A tyrosine on one of the target's helices stood at the centre of the site, with a glutamate a turn away on one side and a methionine a turn away on the other. The target was a seed plant (Spermatophyta) sequence annotated as angiotensin-converting enzyme 2, possibly a single domain, and the binder was a nanobody. All structures and outcomes here were computed, not measured.

Target sequence: MENVSAASYVRMVQYLIEKCLVYNMNEQECVAALSKHANIQPVIVATIWKELKKENKDFFKSYLRKMEDMRIVDEDDE

Starting nanobody, numbered sequentially along the chain: QVQLQESGGGLVQAGGSLRLSCAVSGSMAKQFWFGWYRQAPGKQREFVASITTIEINIYRDSVKGRFTISRDNAKNTVYLQMNSLKPEDTAVYYCNAFWVPDYRPPEIIYYWGQGTQVTVSS

In the starting model, the binder's Gln31 and Trp33 in CDR1 and Phe98, Trp99 and Val100 in CDR3 surrounded that tyrosine, Tyr15. The target's Glu18 took hydrogen bonds from Trp33 and from Thr52, Thr53 and the Ile54 backbone in CDR2. That loop continued over the target's Leu52, Asn56 and Phe59, while CDR3 covered its Arg11 and Met12 and reached His37. Each design was made from, and compared with, the best one so far, called the baseline.

## Design 1: W33I/T52I

Predicted affinity fell sharply with W33I/T52I. The binder's Trp33 had lain against the target's Gln14, Tyr15 and Glu18, and both it and Thr52 had hydrogen-bonded to Glu18. Isoleucine side chains cannot donate such bonds, which may explain the loss, but the variant could not be placed reliably and the two effects could not be separated.

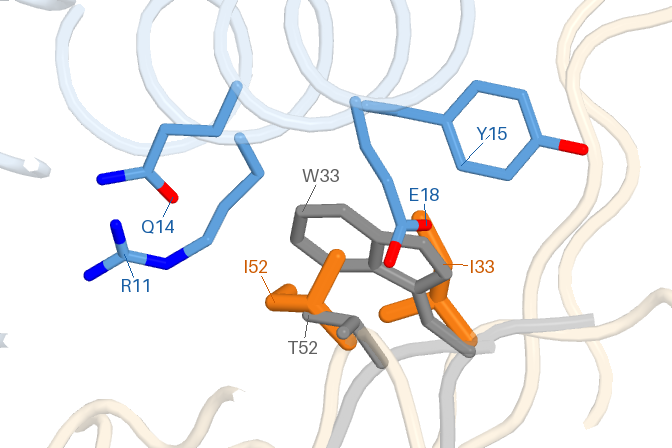
W33I/T52I laid onto the earlier pose, with old side chains in gray, new ones in orange and the target's Arg11, Gln14, Tyr15 and Glu18 in blue. Each close-up shows one of several predicted models, with close polar atoms joined by dashes; the text follows the consensus of the predictions, so the two can differ.

## Design 2: Y103H/P106F

The CDR3 pair Y103H/P106F weakened the modelled interaction. Tyr103 had rested on the target's His37, and Pro106 on its Met12 and Ala38. No dependable model of the new contacts emerged. Replacing a compact, rigid proline might have disturbed the loop, though either mutation could have been responsible.

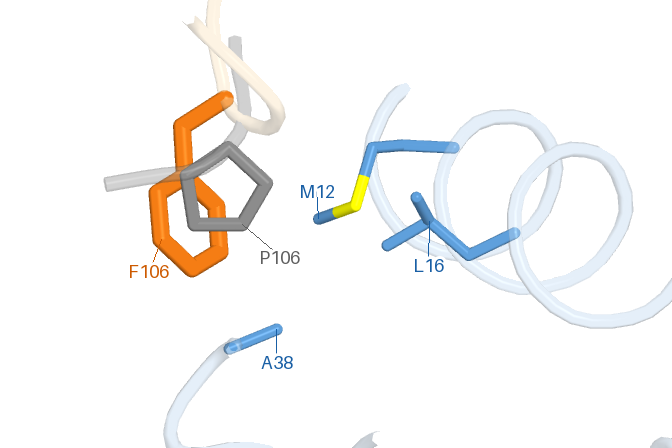
P106F beside the target's Met12, Leu16 and Ala38.

## Design 3: T53R/N57L

T53R/N57L, in CDR2, brought a predicted gain and became the baseline. Arg53 kept the backbone hydrogen bond to the target's Glu18 and replaced threonine's side-chain bond with a salt bridge. It also lay against the target's Tyr15 and hydrogen-bonded to it. Leu57 preserved the backbone bond to the target's Asn56, although neighbouring Ile56 stopped touching that residue, and Ile54 picked up the target's Val22.

A positive charge beside the glutamate offered a plausible explanation, but neither mutation was tested alone, and later models retained only the backbone bond of Arg53.

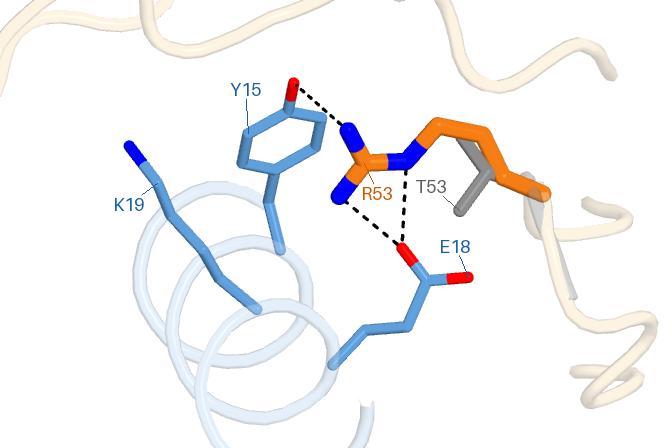
T53R with the target's Tyr15, Glu18 and Lys19.

## Design 4: I54L

With I54L, predicted affinity rose, and the mutation was carried forward. Leucine kept this CDR2 position's backbone bond to the target's Glu18 and its packing against Glu18, Val22 and Phe59. Contact with the target's Leu21 lapsed, as did one between the binder's Ile56 and the target's Phe60. Branching farther from the backbone may have suited this hydrophobic patch, but the contacts alone did not explain the gain.

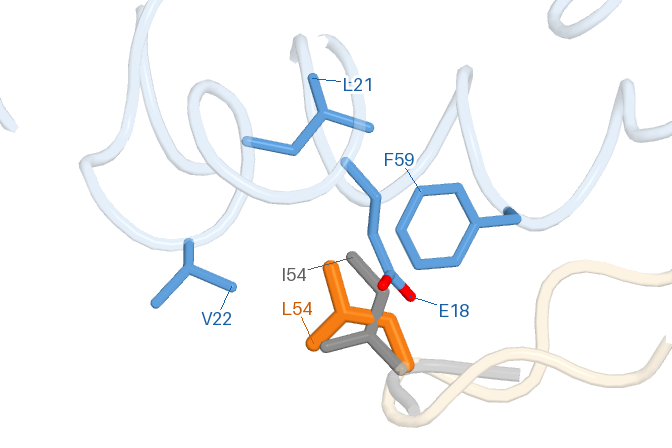
I54L among the target's Glu18, Leu21, Val22 and Phe59.

## Design 5: R53H/V100Y

A large predicted loss followed R53H/V100Y. His53 lost the backbone bond to the target's Glu18. In CDR3, Val100 had fitted against the target's Met12, Tyr15 and Leu16, whereas Tyr100 met only Tyr15, through packing and a backbone hydrogen bond. The binder's Gln31 and Trp99 lost their holds on Tyr15, and Tyr103 left the target's His37. A new salt bridge from framework Lys64 to the target's Glu51 did not compensate. Tyrosine may have been too bulky here, though His53 could have contributed.

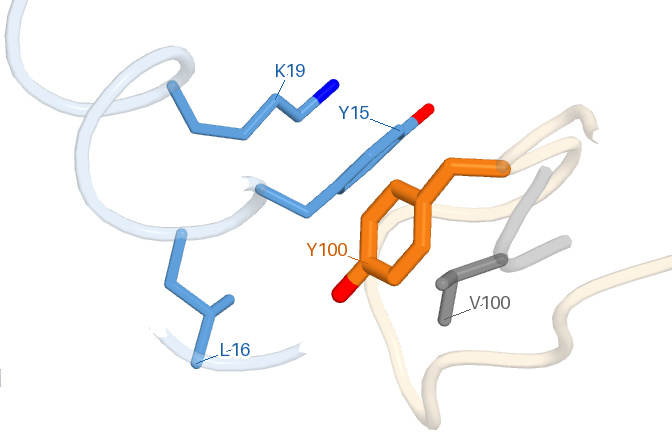
V100Y near the target's Tyr15, Leu16 and Lys19, with the old binder laid onto the new pose.

## Design 6: P106W

The modelled interaction got weaker with P106W. Tryptophan still reached the target's Met12 and Ala38, but not Leu16, which proline had touched in the baseline. Elsewhere in CDR3, Val100 came away from Met12 and Leu16, and Phe98 from the target's Arg11, while Asp102 gained a salt bridge to the target's Lys19. The large ring probably displaced its neighbours, in keeping with the loss when phenylalanine occupied this position.

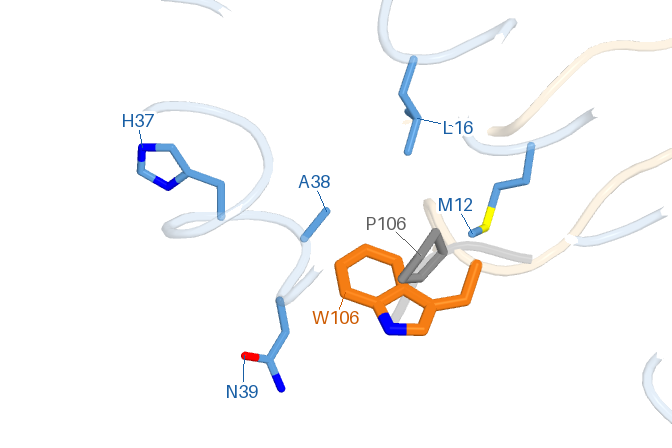
P106W with the target's Met12, Leu16, His37, Ala38 and Asn39.

## Design 7: E107Y

E107Y lowered predicted affinity steeply. Glu107, in CDR3, had only grazed the target's Met12, and the variant yielded no trustworthy arrangement of the complex. The contacts therefore left this loss unexplained.

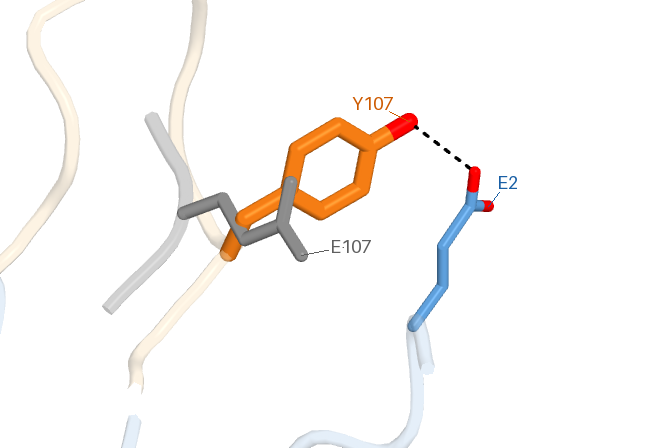
E107Y with the target's Glu2.

## Design 8: Y103I

Y103I left predicted affinity essentially unchanged and was not adopted. Isoleucine leaned on the target's His37 as tyrosine had, suggesting that this CDR3 contact needed neither an aromatic ring nor a hydroxyl.

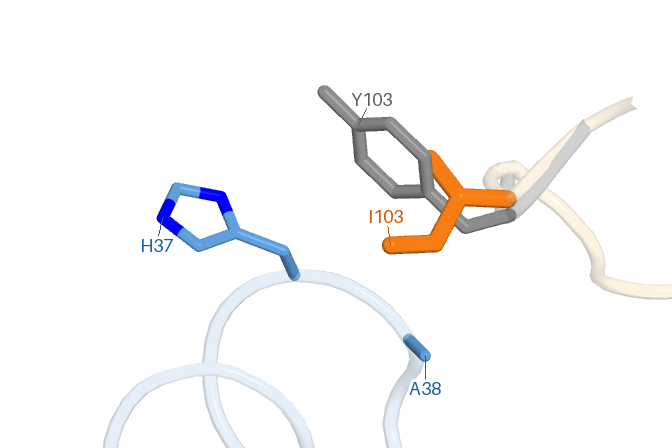
Y103I beside the target's His37 and Ala38.

## Design 9: W33A

The CDR1 mutation W33A produced a predicted loss. Alanine still touched the target's Tyr15 but gave up the packing on Gln14 and Glu18 and the hydrogen bond to Glu18. The binder's Leu54 also slipped off the target's Val22. Its Ser50 formed hydrogen bonds to the target's Arg11 and Gln14, and its Thr52 met Gln14, without making up the difference. Together with the first design, this suggested that tryptophan's broad ring and NH donor were hard to replace.

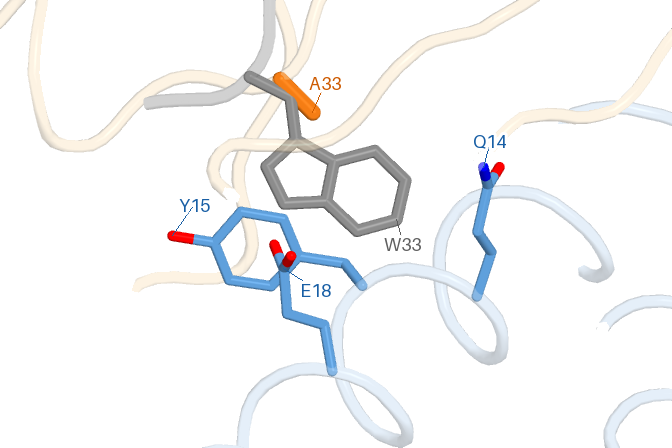
W33A facing the target's Gln14, Tyr15 and Glu18.

## Design 10: R104N

The modelled interaction held steady with R104N, and the baseline stood. Arg104 in CDR3 had hydrogen-bonded to the target's His37 at the start, but by now only brushed it. Asparagine did likewise, so there was apparently little to lose.

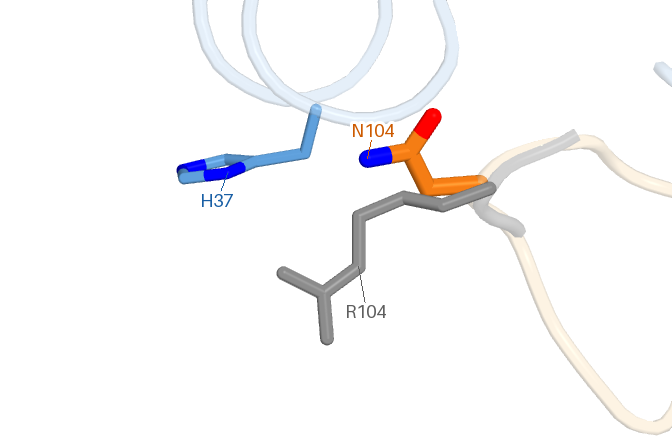
R104N next to the target's His37.

## Design 11: I56R

I56R made the modelled interaction much weaker. Ile56 in CDR2 had sat against the target's Phe59, and the arginine variant could not be positioned with confidence. A long, charged side chain was probably a poor match for that nonpolar surface.

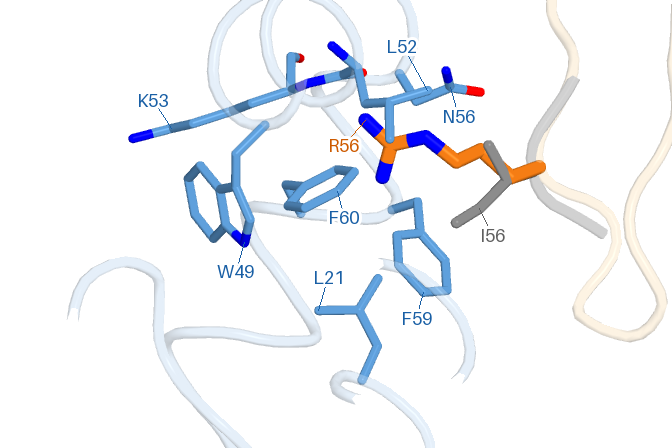
I56R laid onto the earlier pose, among target residues including Leu21, Trp49, Leu52, Phe59 and Phe60.

## Design 12: T52G

Predicted affinity rose with T52G, which joined T53R/I54L/N57L in the baseline. Thr52 had packed against the target's Glu18 and hydrogen-bonded to it, while glycine scarcely reached it. However, the binder's Ile56 now lay against Glu18, and its Tyr110 against the target's Ser8. Extra room or backbone freedom may have let CDR2 settle more favorably, a reading compatible with the loss in the design carrying the larger Ile52.

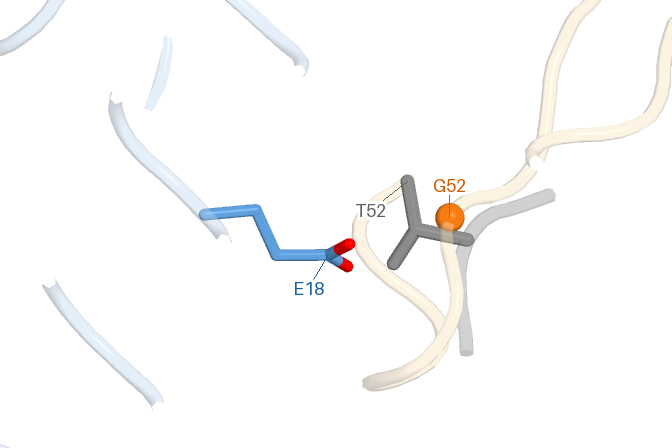
T52G beside the target's Glu18.

## Design 13: F98Y/I108F

F98Y/I108F, both in CDR3, gave a predicted loss. Phe98 had packed against the target's Arg11 and Tyr15, and Tyr98 hardly met either. Phe108 kept isoleucine's contacts with Arg11 and Met12. The binder's Val100 and Tyr110 lost the target's Met12 and Ser8 respectively, although Arg104 gained packing on His37 and a hydrogen bond to its backbone. Added bulk may have shifted the loop, but neither mutation was isolated.

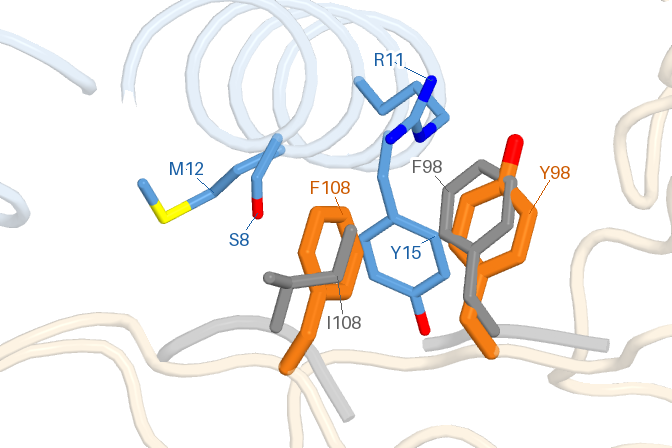
F98Y/I108F with the target's Ser8, Arg11, Met12 and Tyr15.

## Design 14: Y103E/R104T

Neither a predicted gain nor a loss came from Y103E/R104T, and the pair was set aside. Glu103 made no lasting contact, while Thr104 took over the packing on the target's His37. The binder's Ser50 and Arg53 gained contacts with the target's Tyr15 and Val22, as Gln31, Trp33 and Ile58 lost theirs with Tyr15, Gln14 and Leu52 respectively. These exchanges appeared to cancel.

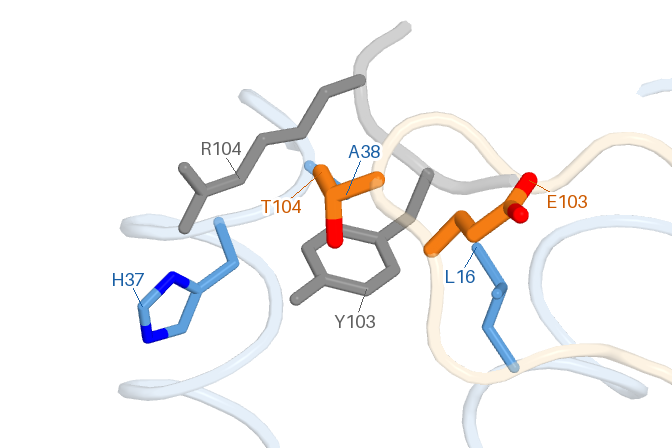
Y103E/R104T near the target's Leu16, His37 and Ala38.

## Design 15: R53G/Y103V

Predicted affinity stayed level with R53G/Y103V, so the baseline was retained. Gly53 still made the backbone hydrogen bond to the target's Glu18, and Val103 no longer held the target's His37. Both original side chains seemed dispensable at this stage, which cautioned against crediting the third design's gain to its salt bridge.

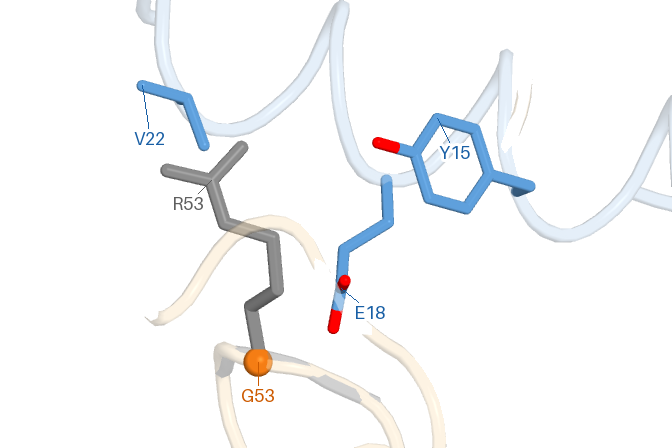
R53G with the target's Tyr15, Glu18 and Val22.

## Design 16: F98I/Y103R

With F98I/Y103R, predicted affinity fell. Ile98 kept the target's Tyr15 but lost Arg11, and Arg103 found no steady partner in place of His37. The binder's Gln31 and Trp99 lost their Tyr15 contacts, and Trp33 traded the target's Gln14 for Lys19. The binder's Arg53 reached Val22 but also approached the like-charged Lys19. Looser packing around Tyr15 and charge repulsion were both possible causes, with neither traceable to a single mutation.

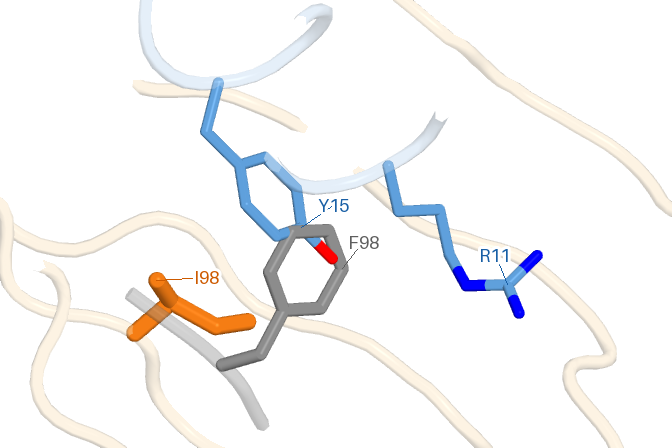
F98I beside the target's Arg11 and Tyr15.

## Design 17: F98L

F98L made no appreciable difference to the modelled interaction and was not kept. Like isoleucine, leucine touched the target's Tyr15 and missed Arg11. Losing the Arg11 contact was thus unlikely to explain the previous result by itself.

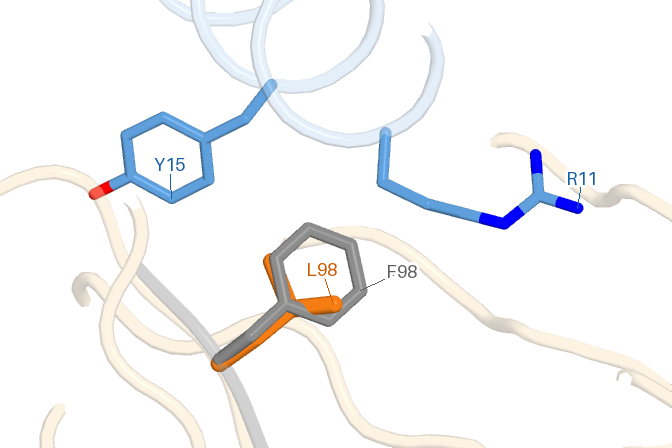
F98L with the target's Arg11 and Tyr15.

## Design 18: Y103W

Y103W roughly matched the baseline in predicted affinity and did not replace it. Where tyrosine had met only the target's His37, tryptophan also spread over Lys19, Cys20, Tyr23 and Leu34. The wider footprint brought no computed benefit, for reasons the contacts did not reveal.

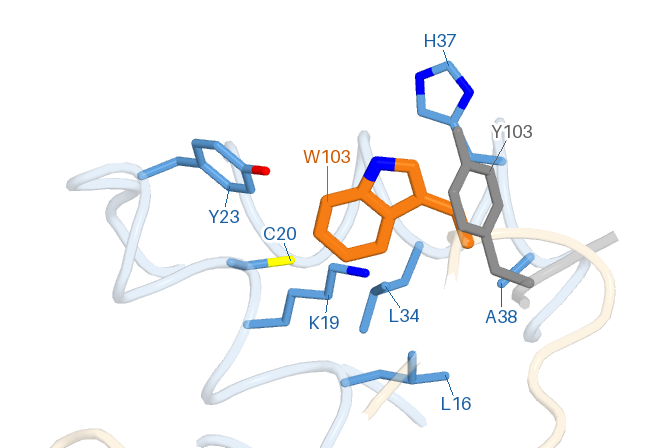
Y103W among target residues including Lys19, Cys20, Tyr23, Leu34 and His37.

## Design 19: Y59W

After Y59W, the modelled interaction was about as strong as before, and the baseline remained. Either ring at this CDR2 position only skimmed the target's Glu55. The binder shifted, bringing its Ser50 onto the target's Tyr15 and its Arg53 near Lys19, while its Gln31, Trp33 and Ile58 lost contacts with Tyr15, Gln14 and Leu52 respectively. The rearrangement seemed to offer no net advantage.

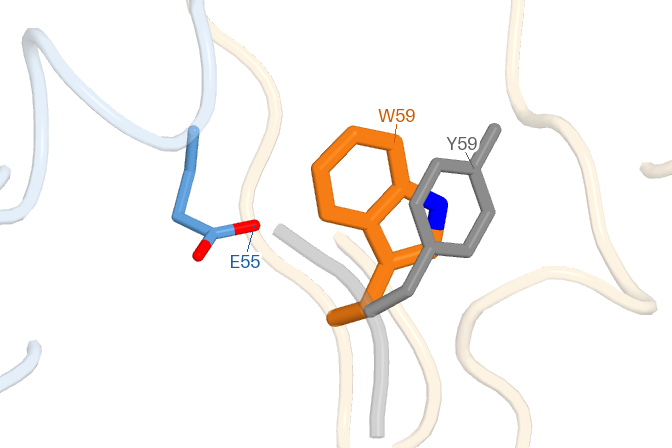
Y59W next to the target's Glu55.

## What the predictions favored

The best overall was design 12, carrying T52G/T53R/I54L/N57L, all in CDR2. Its predicted affinity was far above that of the starting nanobody, and its interface was modelled with confidence.

Final sequence: QVQLQESGGGLVQAGGSLRLSCAVSGSMAKQFWFGWYRQAPGKQREFVASIGRLEILIYRDSVKGRFTISRDNAKNTVYLQMNSLKPEDTAVYYCNAFWVPDYRPPEIIYYWGQGTQVTVSS

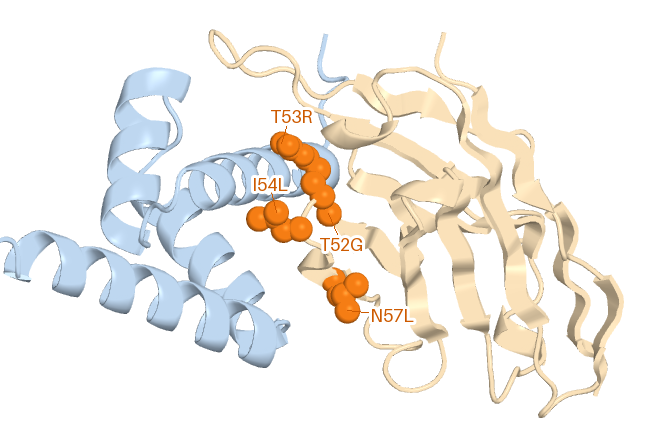
The final complex, with the target in pale blue, the binder in pale orange and the side chains that differ from the start as orange spheres.

The predictions favored a binder that enclosed the target's Tyr15 and supplied hydrogen bonds to its Glu18. Trp33 served both purposes, and the backbone of binder positions 53 and 54 also bonded to the glutamate. Within CDR2, the preferred side chains were none at 52, leucine at 54 and nonpolar isoleucine at 56, the last two facing the target's Phe59. Arg53 and Leu57 helped as a pair, though their lasting contacts ran through the backbone.

In CDR3, the models favored compact hydrophobic residues over the target's Met12, namely Val100, Pro106 and Ile108, with phenylalanine or leucine at 98 against Tyr15. Binder positions 103 and 104 tolerated varied side chains without a predicted gain.

The changes to avoid, on these predictions, were shrinking Trp33, putting arginine at 56, and placing a large ring at 106 or 107. Aromatics at 100 and 108 were also suspect, although they were tried only alongside other mutations. Fit appeared to matter more than added surface, since removing a side chain at 52 raised predicted affinity while enlarging one at 103 did not.